Side-chain substitutions in a minibinder against PTPMT1

The target was phosphatidylglycerophosphatase and protein-tyrosine phosphatase 1 (PTPMT1).

Target sequence: MAASAWLEAGLARVLFYPTLLYTVFRGRVRGPAHRDWYHRIDHTVLLGALPLKNMTRRLVLDENVRGVITMNEEYETRFLCNTSKEWKKAGVEQLRLSTVDMTGVPTLANLHKGVQFALKYQALGQCVYVHCKAGRSRSATMVAAYLIQVHNWSPEEAIEAIAKIRSHISIRPSQLEVLKEFHKEITARAAKN

Starting binder sequence: QNFFEAEYSAARFARFKSAMYRWFRRRFGRFPVFRRLLRRVAERGGASGETAFEALFDYLADQ

Predicted structure:
Amino acid sequence: MAASAWLEAGLARVLFYPTLLYTVFRGRVRGPAHRDWYHRIDHTVLLGALPLKNMTRRLVLDENVRGVITMNEEYETRFLCNTSKEWKKAGVEQLRLSTVDMTGVPTLANLHKGVQFALKYQALGQCVYVHCKAGRSRSATMVAAYLIQVHNWSPEEAIEAIAKIRSHISIRPSQLEVLKEFHKEITARAAKN
Amino acid sequence: QNFFEAEYSAARFARFKSAMYRWFRRRFGRFPVFRRLLRRVAERGGASGETAFEALFDYLADQ
């Protein structure tokens, strides 16, 4: 089992770039709603795939992005994306909430960190780009947590709202479970105050 | 008309997938362990090796 896990990890790393190209091409054949690299979810939050270096100007100038939440492991962003220092030079603060490759489930603590980060920029009238590799699973979970807190929505309502805009998101059962836990915590906190 | 737009894409994507499968098989097909793995996936799904490859790529692409 350990040898198989090592081979799978190696295969995932070797195939990272081919599968990224595959994702781009696949998006082009599935129609307009599936083609866009990112979508604006509300006044503050955008949800999308890897922010390639050549997207920096558009995100900062056209979309008013001043914060980036990165759900990827480090190797996924090493060559195609801005480093934290490069983001800072462009006027953008990066929060990295690396999500373990095998599970794809953010921790409850990281969901809180991401929501607080987004709310900080909401208060400034500035925007946050939330991403993973494809903008479909890990980052969609993070955006759902944000919507749960901002709107006091159920996890299902938050996911539905995102899917109406970015229809190809893919929330796994384990990701839904952490969102339910997050919702319980938010609801319990509100009842005490 | 921009030939990179999605409405031209389905046939080209199918050719792209076939090319990727052939490249992948050529590059990694000499490893017996890998050939056995791909064959097992194809047999379980009742699918060709190319369809099993596509399923693997969809899974990896979604991470």
């Amino acid at each position: 089992m350990a040898a198989s896990a090592w081979l799978e990890a190696g295969l995932a790393r070797v195939l990272f770039y081919p599968t990224l190209l595959y994702t781009v091409f696949r998006g082009r054949v599935r129609g307009p709603a599936h083609r866009d690299w990112y979508h604006r979810i509300d006044h503050t939050v955008l949800l999308g795939a890897l922010p390639l270096k050549n997207m920096t100007r558009r995100l900062v100038l056209d979309e008013n992005v001043r914060g980036v939440i990165t759900m990827n492991e480090e190797y996924e962003t090493r060559f195609l994306c801005n480093t934290s220092k490069e983001w800072k030079k462009a006027g953008v603060e990066q929060l990295r909430l690396s999500t373990v490759d095998m599970t794809g489930v953010p921790t409850l603590a990281n969901l809180h960190k991401g929501v607080q980060f987004a709310l900080k920029y909401q208060a400034l009238g500035q925007c946050v780009y939330v991403h993973c590799k494809a903008g479909r699973s890990r980052s969609a979970t993070m955006v759902a947590a944000y919507l749960i807190q901002v709107h006091n929505w159920s996890p299902e309502e938050a996911i539905e709202a995102i899917a109406k805009i970015r229809s190809h998101i893919s929330i796994r059962p384990s990701q839904l479970e952490v969102l339910k836990e997050f919702h319980k915590e938010i609801t319990a906190r509100a009842a005490k105050n | 008309q921009n030939f990179f737009e999605a409405e031209y894409s389905a046939a080209r994507f199918a050719r792209f997938k076939s090319a990727m499968y052939r490249w992948f098989r050529r590059r990694f097909g000499r490893f017996p362990v890998f050939r056995r793995l791909l064959r097992r996936v194809a047999e379980r799904g009742g699918a060709s090796g190319e369809t099993a490859f596509e399923a693997l790529f969809d899974y990896l692409a979604d991470q």

All structures and binding outcomes described here were computed, and none was measured.

1. Changing the binder's phenylalanine 13 to tyrosine in helix 1 and alanine 61 to glutamate in helix 3 weakened predicted binding. The substitutions added a hydroxyl and a negative charge, but neither design could be placed reliably on the target, so contacts offered no explanation. The starting design remained the baseline.

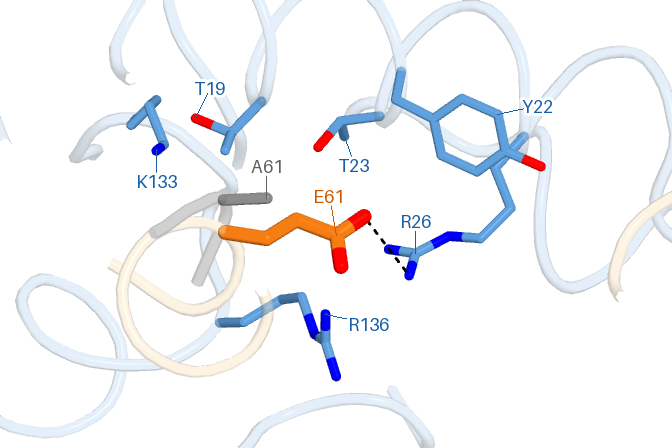
Alanine 61 to glutamate, with the old side chain in gray, the new one in orange and target residues, including Thr19, Tyr22 and Lys133, in blue. Here and below, any dashes link polar atoms that lie close in one sampled model; the text counts only contacts that most of the models share.

2. Substituting phenylalanine 4 to leucine, in the binder's N-terminal loop, left predicted binding about the same. The placement was uncertain with either the aromatic ring or the smaller aliphatic side chain, and the substitution was not kept.

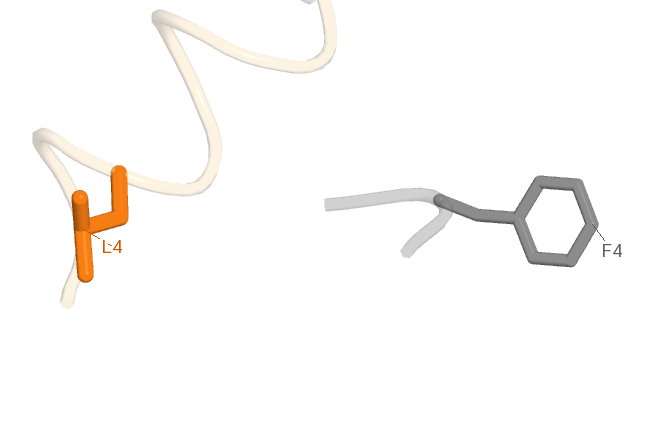
Phenylalanine 4 to leucine, with no target residue near enough to draw.

3. The variant with lysine 17 to glutamine in helix 1 and alanine 47 to valine in a loop came out ahead in the prediction. The binder now took up a defined position, with Gln17 lying against target Tyr22 and hydrogen bonding to it. A neutral amide may suit that ring better than a charged lysine, although Val47, which made no persistent target contact, could have helped indirectly. Both substitutions entered the baseline.

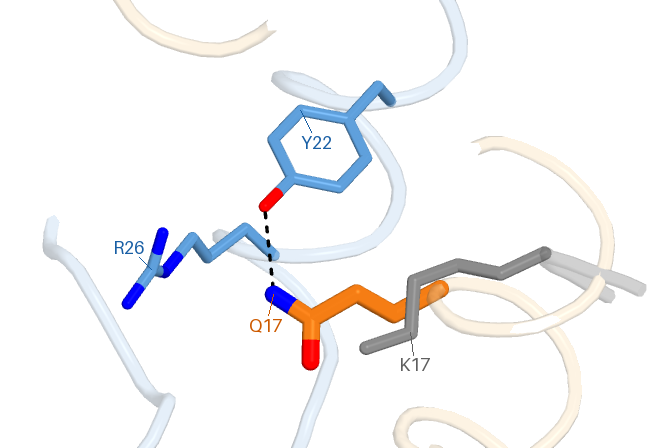
Lysine 17 to glutamine, beside target Tyr22 and Arg26.

4. With methionine 20 to tyrosine in helix 1 and arginine 40 to tyrosine in helix 2, the binder was predicted to bind far worse. In the baseline, Met20 rested on target Pro18, while Arg40 formed a hydrogen bond to target Ser4 and a salt bridge with Glu8. The variant had no reliable placement. Tyrosine offers neither methionine's flexibility nor arginine's charge, so either substitution could have been responsible.

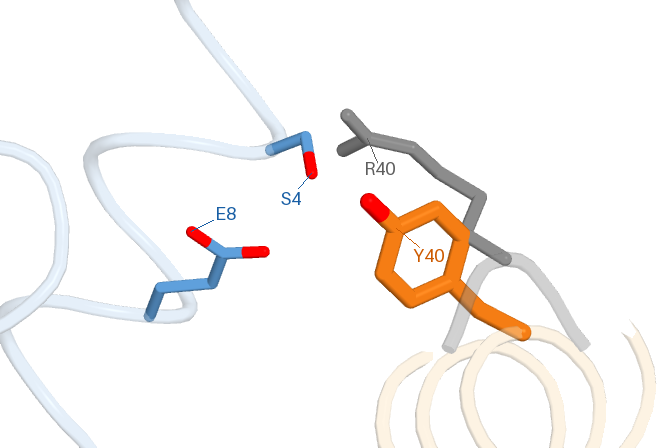
Arginine 40 to tyrosine, near target Ser4 and Glu8.

5. The calculation strongly disfavored alanine 6 to threonine in the N-terminal loop combined with phenylalanine 16 to proline in helix 1. Ala6 had only grazed target Arg28, whereas Phe16 had nestled against target Leu21, Tyr22 and Phe25. No dependable complex emerged. Proline, which removes the aromatic ring and tends to break helices, was the likelier cause, though it was not tested alone.

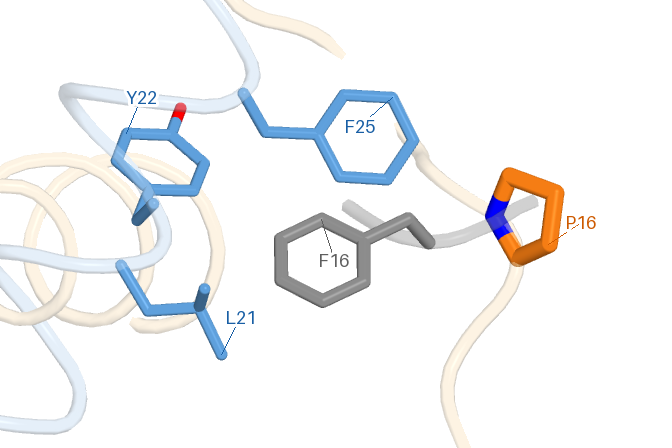
Phenylalanine 16 to proline, with target Leu21, Tyr22 and Phe25.

6. Predicted binding was much weaker after changing phenylalanine 16 to glutamate and, in helix 3, phenylalanine 57 to aspartate. Both rings had leaned on target Tyr22, with Phe57 also meeting target Thr19. The binder lost its defined position, plausibly because carboxylates are costly to bury against a largely nonpolar surface.

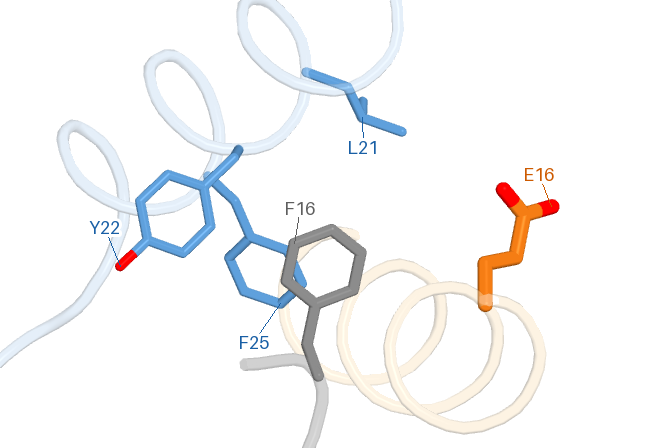
Phenylalanine 16 to glutamate, with target Leu21, Tyr22 and Phe25.

7. A single substitution in helix 3, tyrosine 59 to tryptophan, made predicted binding much stronger. Tyr59 had contacted target Met102 and Arg172, with a backbone hydrogen bond to the latter. Trp59 stayed against Arg172 and hydrogen bonded to target Ser170, suggesting that the larger indole, with its NH donor, fitted this site better.

Shifts elsewhere may also have contributed. Binder Gln1, Leu38 and Val41 gained contacts with target Tyr38, Leu11 and Glu8, respectively, while binder Leu60, Asp62 and Gln63 gave up packing on Leu11, a salt bridge with Arg136 and packing on Asp101. This variant became the baseline.

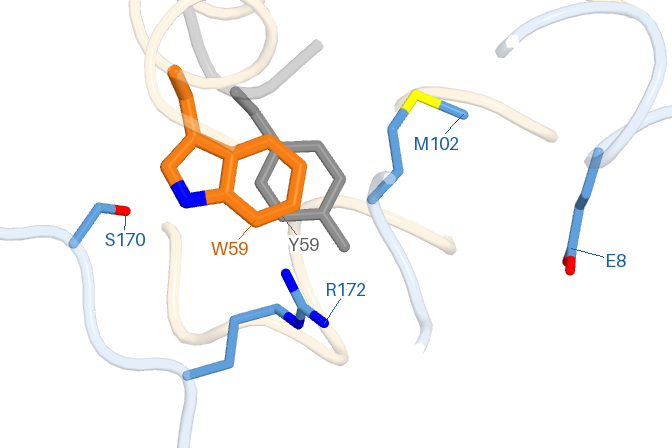
Tyrosine 59 to tryptophan, among target Glu8, Met102, Ser170 and Arg172.

8. Pairing alanine 10 to glutamate in helix 1 with leucine 60 to methionine in helix 3 put the variant far behind in the prediction. Ala10 had brushed target Val29 and Arg30, and Glu10 brushed only Val29. Met60 retained leucine's contacts with target Met102 and Lys133 and also reached Leu11 and Leu15. However, binder Gln1, Asn2 and Phe3 lost their respective contacts with target Tyr38, Arg58 and Asn54, which may have outweighed the gains.

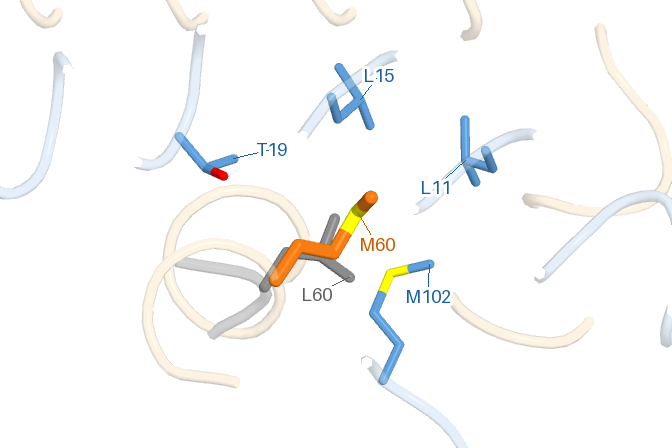
Leucine 60 to methionine, among target Leu11, Leu15, Thr19 and Met102.

9. On its own, alanine 10 to glutamate was expected to give a much weaker binder. Glu10 settled against target Val29 and formed a salt bridge with Arg30, and binder Asp62 gained salt bridges too. Yet the same N-terminal contacts disappeared as in variant 8. A small residue at position 10 may let the neighboring loop seat properly, a benefit that new charge pairs apparently could not replace.

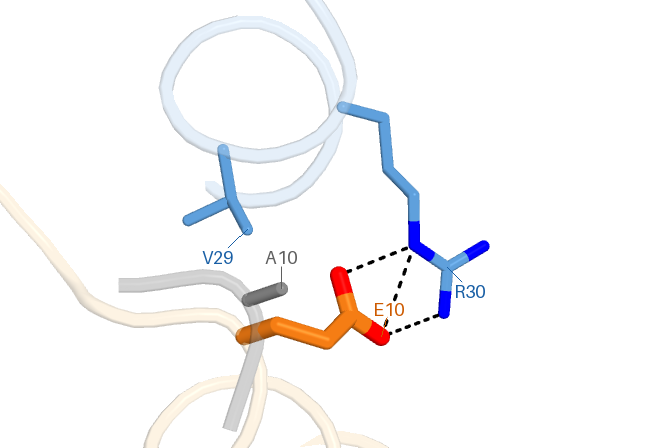
Alanine 10 to glutamate, beside target Val29 and Arg30.

10. In helix 2, leucine 37 to methionine plus glutamate 43 to arginine sharply weakened predicted binding. Leu37 had fitted against target Leu7, Glu8 and Leu11, while Glu43 had no lasting target partner. The variant could not be positioned with confidence. Losing leucine's branched shape may have mattered, but an indirect effect of the charge reversal was also possible.

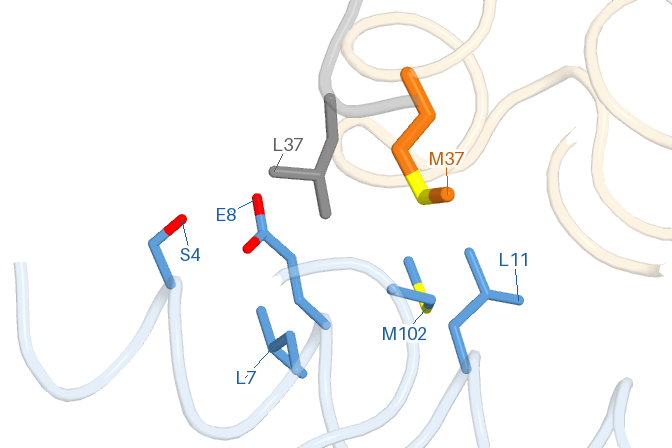
Leucine 37 to methionine, with target residues including Leu7, Glu8 and Leu11.

11. A variant carrying phenylalanine 4 to leucine and leucine 60 to methionine was predicted to bind far worse. Phe4 had sat among target Val24, Gly27, Arg28, Trp37 and Leu52, of which Leu4 reached only Arg28 and Trp37. Met60 again extended its contacts, while binder Asn2 and Phe3 lost some of theirs. Leucine may underfill the Phe4 site, a cost that could have gone unseen in variant 2, where there was no settled interface to disturb.

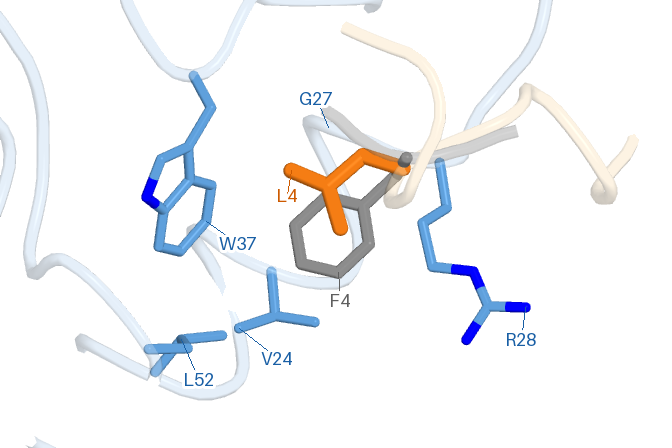
Phenylalanine 4 to leucine, among target Val24, Gly27, Arg28, Trp37 and Leu52.

12. Phenylalanine 4 to leucine together with alanine 6 to glutamate was heavily disfavored by the calculation. Leu4 touched target Val24 and made a backbone hydrogen bond to Arg28. Ala6 had rested on target Arg30, but Glu6 merely skimmed Arg28. Binder residues 1 to 3 also lost contacts, consistent with a displaced loop, though the two substitutions' effects could not be separated.

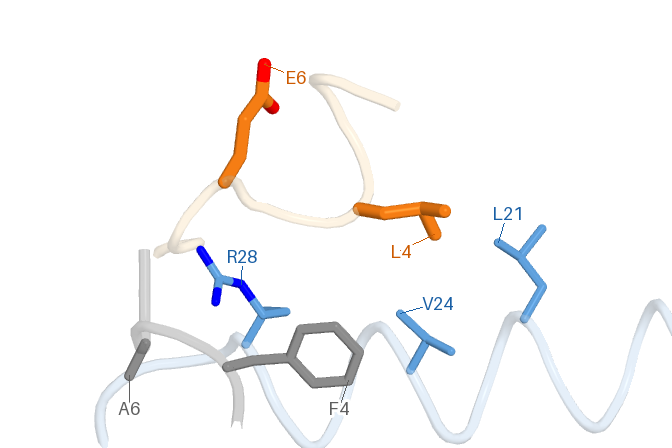
Phenylalanine 4 to leucine and alanine 6 to glutamate, with target Leu21, Val24 and Arg28.

13. Changing glutamine 1 to leucine at the N-terminus and leucine 60 to methionine gave much weaker predicted binding. Leu1 lacked glutamine's contact with target Tyr38, and binder Phe3 moved from target Asn54 and Met55 to Leu21 and Phe25. Met60 once more reached target Leu11 and Leu15. Each Met60 variant had lost N-terminal contacts, but each carried another substitution, leaving methionine's own role unresolved.

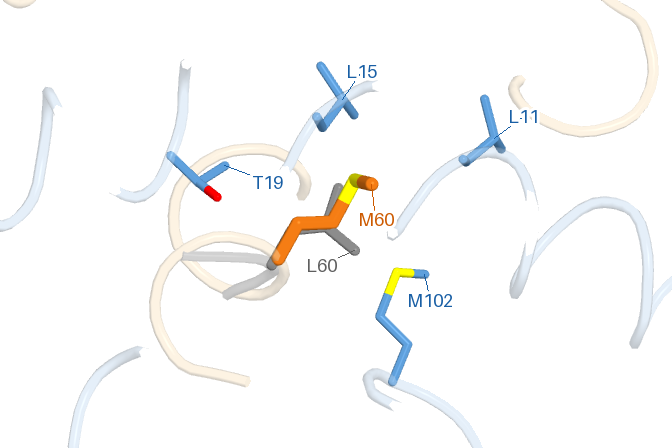
Leucine 60 to methionine, shown with target Leu11, Leu15, Thr19 and Met102.

14. The combination of phenylalanine 3 to alanine and glutamine 17 to isoleucine came out far behind in the prediction. From the loop, Phe3 had lain against target Trp37, Asn54, Met55 and Arg58, a surface alanine is too small to cover. Isoleucine's side chain cannot reproduce Gln17's hydrogen bond to target Tyr22. Either loss could explain why no reliable complex was found.

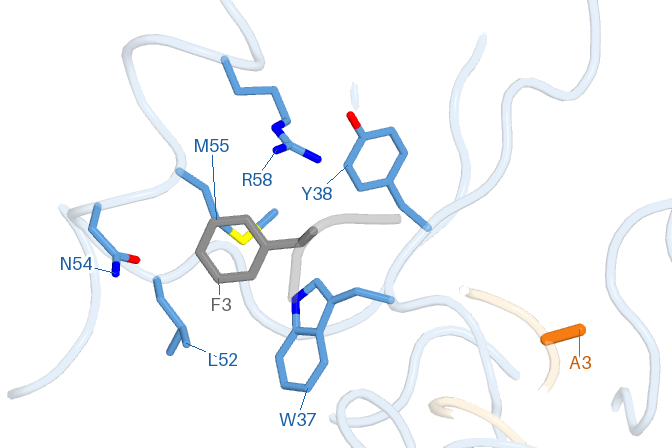
Phenylalanine 3 to alanine, with target residues including Trp37, Asn54, Met55 and Arg58.

15. Valine 33 to leucine, in helix 2, was expected to yield a far weaker binder. Val33 had made only glancing contact with target Leu7, yet the variant had no well-defined placement. The contacts did not explain so large an effect.

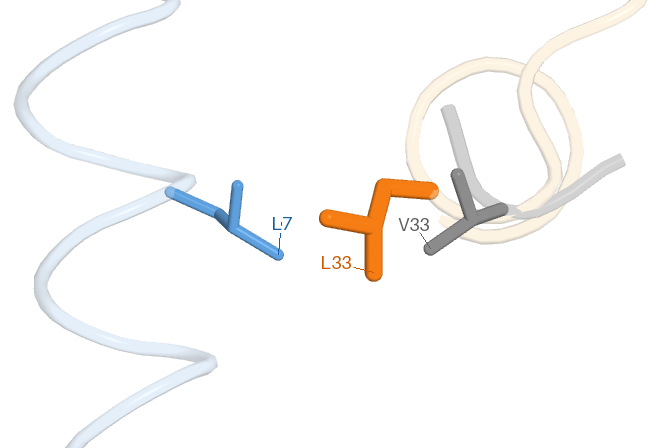
Valine 33 to leucine, near target Leu7.

16. With phenylalanine 57 to tryptophan and aspartate 58 to tyrosine in helix 3, predicted binding fell steeply. Phe57 had fitted against target Pro18, Thr19 and Tyr22, and Asp58 had hydrogen bonded to that same tyrosine. The binder's position became uncertain, perhaps because the bulkier side chains crowded this patch or because the hydrogen bond was disrupted.

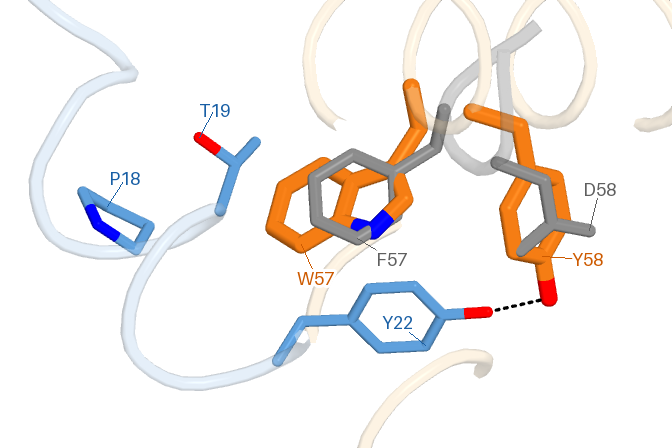
Phenylalanine 57 to tryptophan and aspartate 58 to tyrosine, beside target Pro18, Thr19 and Tyr22.

The best design overall was variant 7, which carried lysine 17 to glutamine, alanine 47 to valine and tyrosine 59 to tryptophan. It had a confidently modelled interface and was predicted to bind far better than the starting design.

Final binder sequence: QNFFEAEYSAARFARFQSAMYRWFRRRFGRFPVFRRLLRRVAERGGVSGETAFEALFDWLADQ

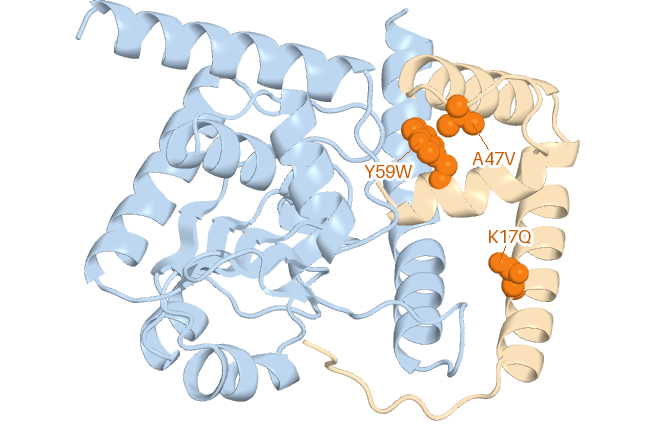
The final complex, with the target in pale blue, the binder in pale orange and the side chains that differ from the start as orange spheres.

Against this target, the predictions favored a binder that surrounded target Tyr22 and its neighbors with phenylalanines at positions 13, 16 and 57, methionine at 20, and hydrogen-bonding side chains at 17 and 58. They also favored tryptophan at 59, against target Ser170 and Arg172, and an N-terminal loop seated around target Trp37, with aromatic rings at 3 and 4 and a small alanine nearby at 10. In the best model, binder Trp23, Phe24, Phe28, Leu37 and Leu38 provided nonpolar cover for the target's Leu11 and Leu15 patch, and binder Arg44 paired with target Glu8.

The calculation disfavored glutamate at 10 and leucine at 33 individually. It also disfavored paired substitutions that put charge or proline at 16, changed the ring at 57, or shrank the rings of the seated loop. New contacts elsewhere never made up, in predicted binding, for those lost at the binder's N-terminus.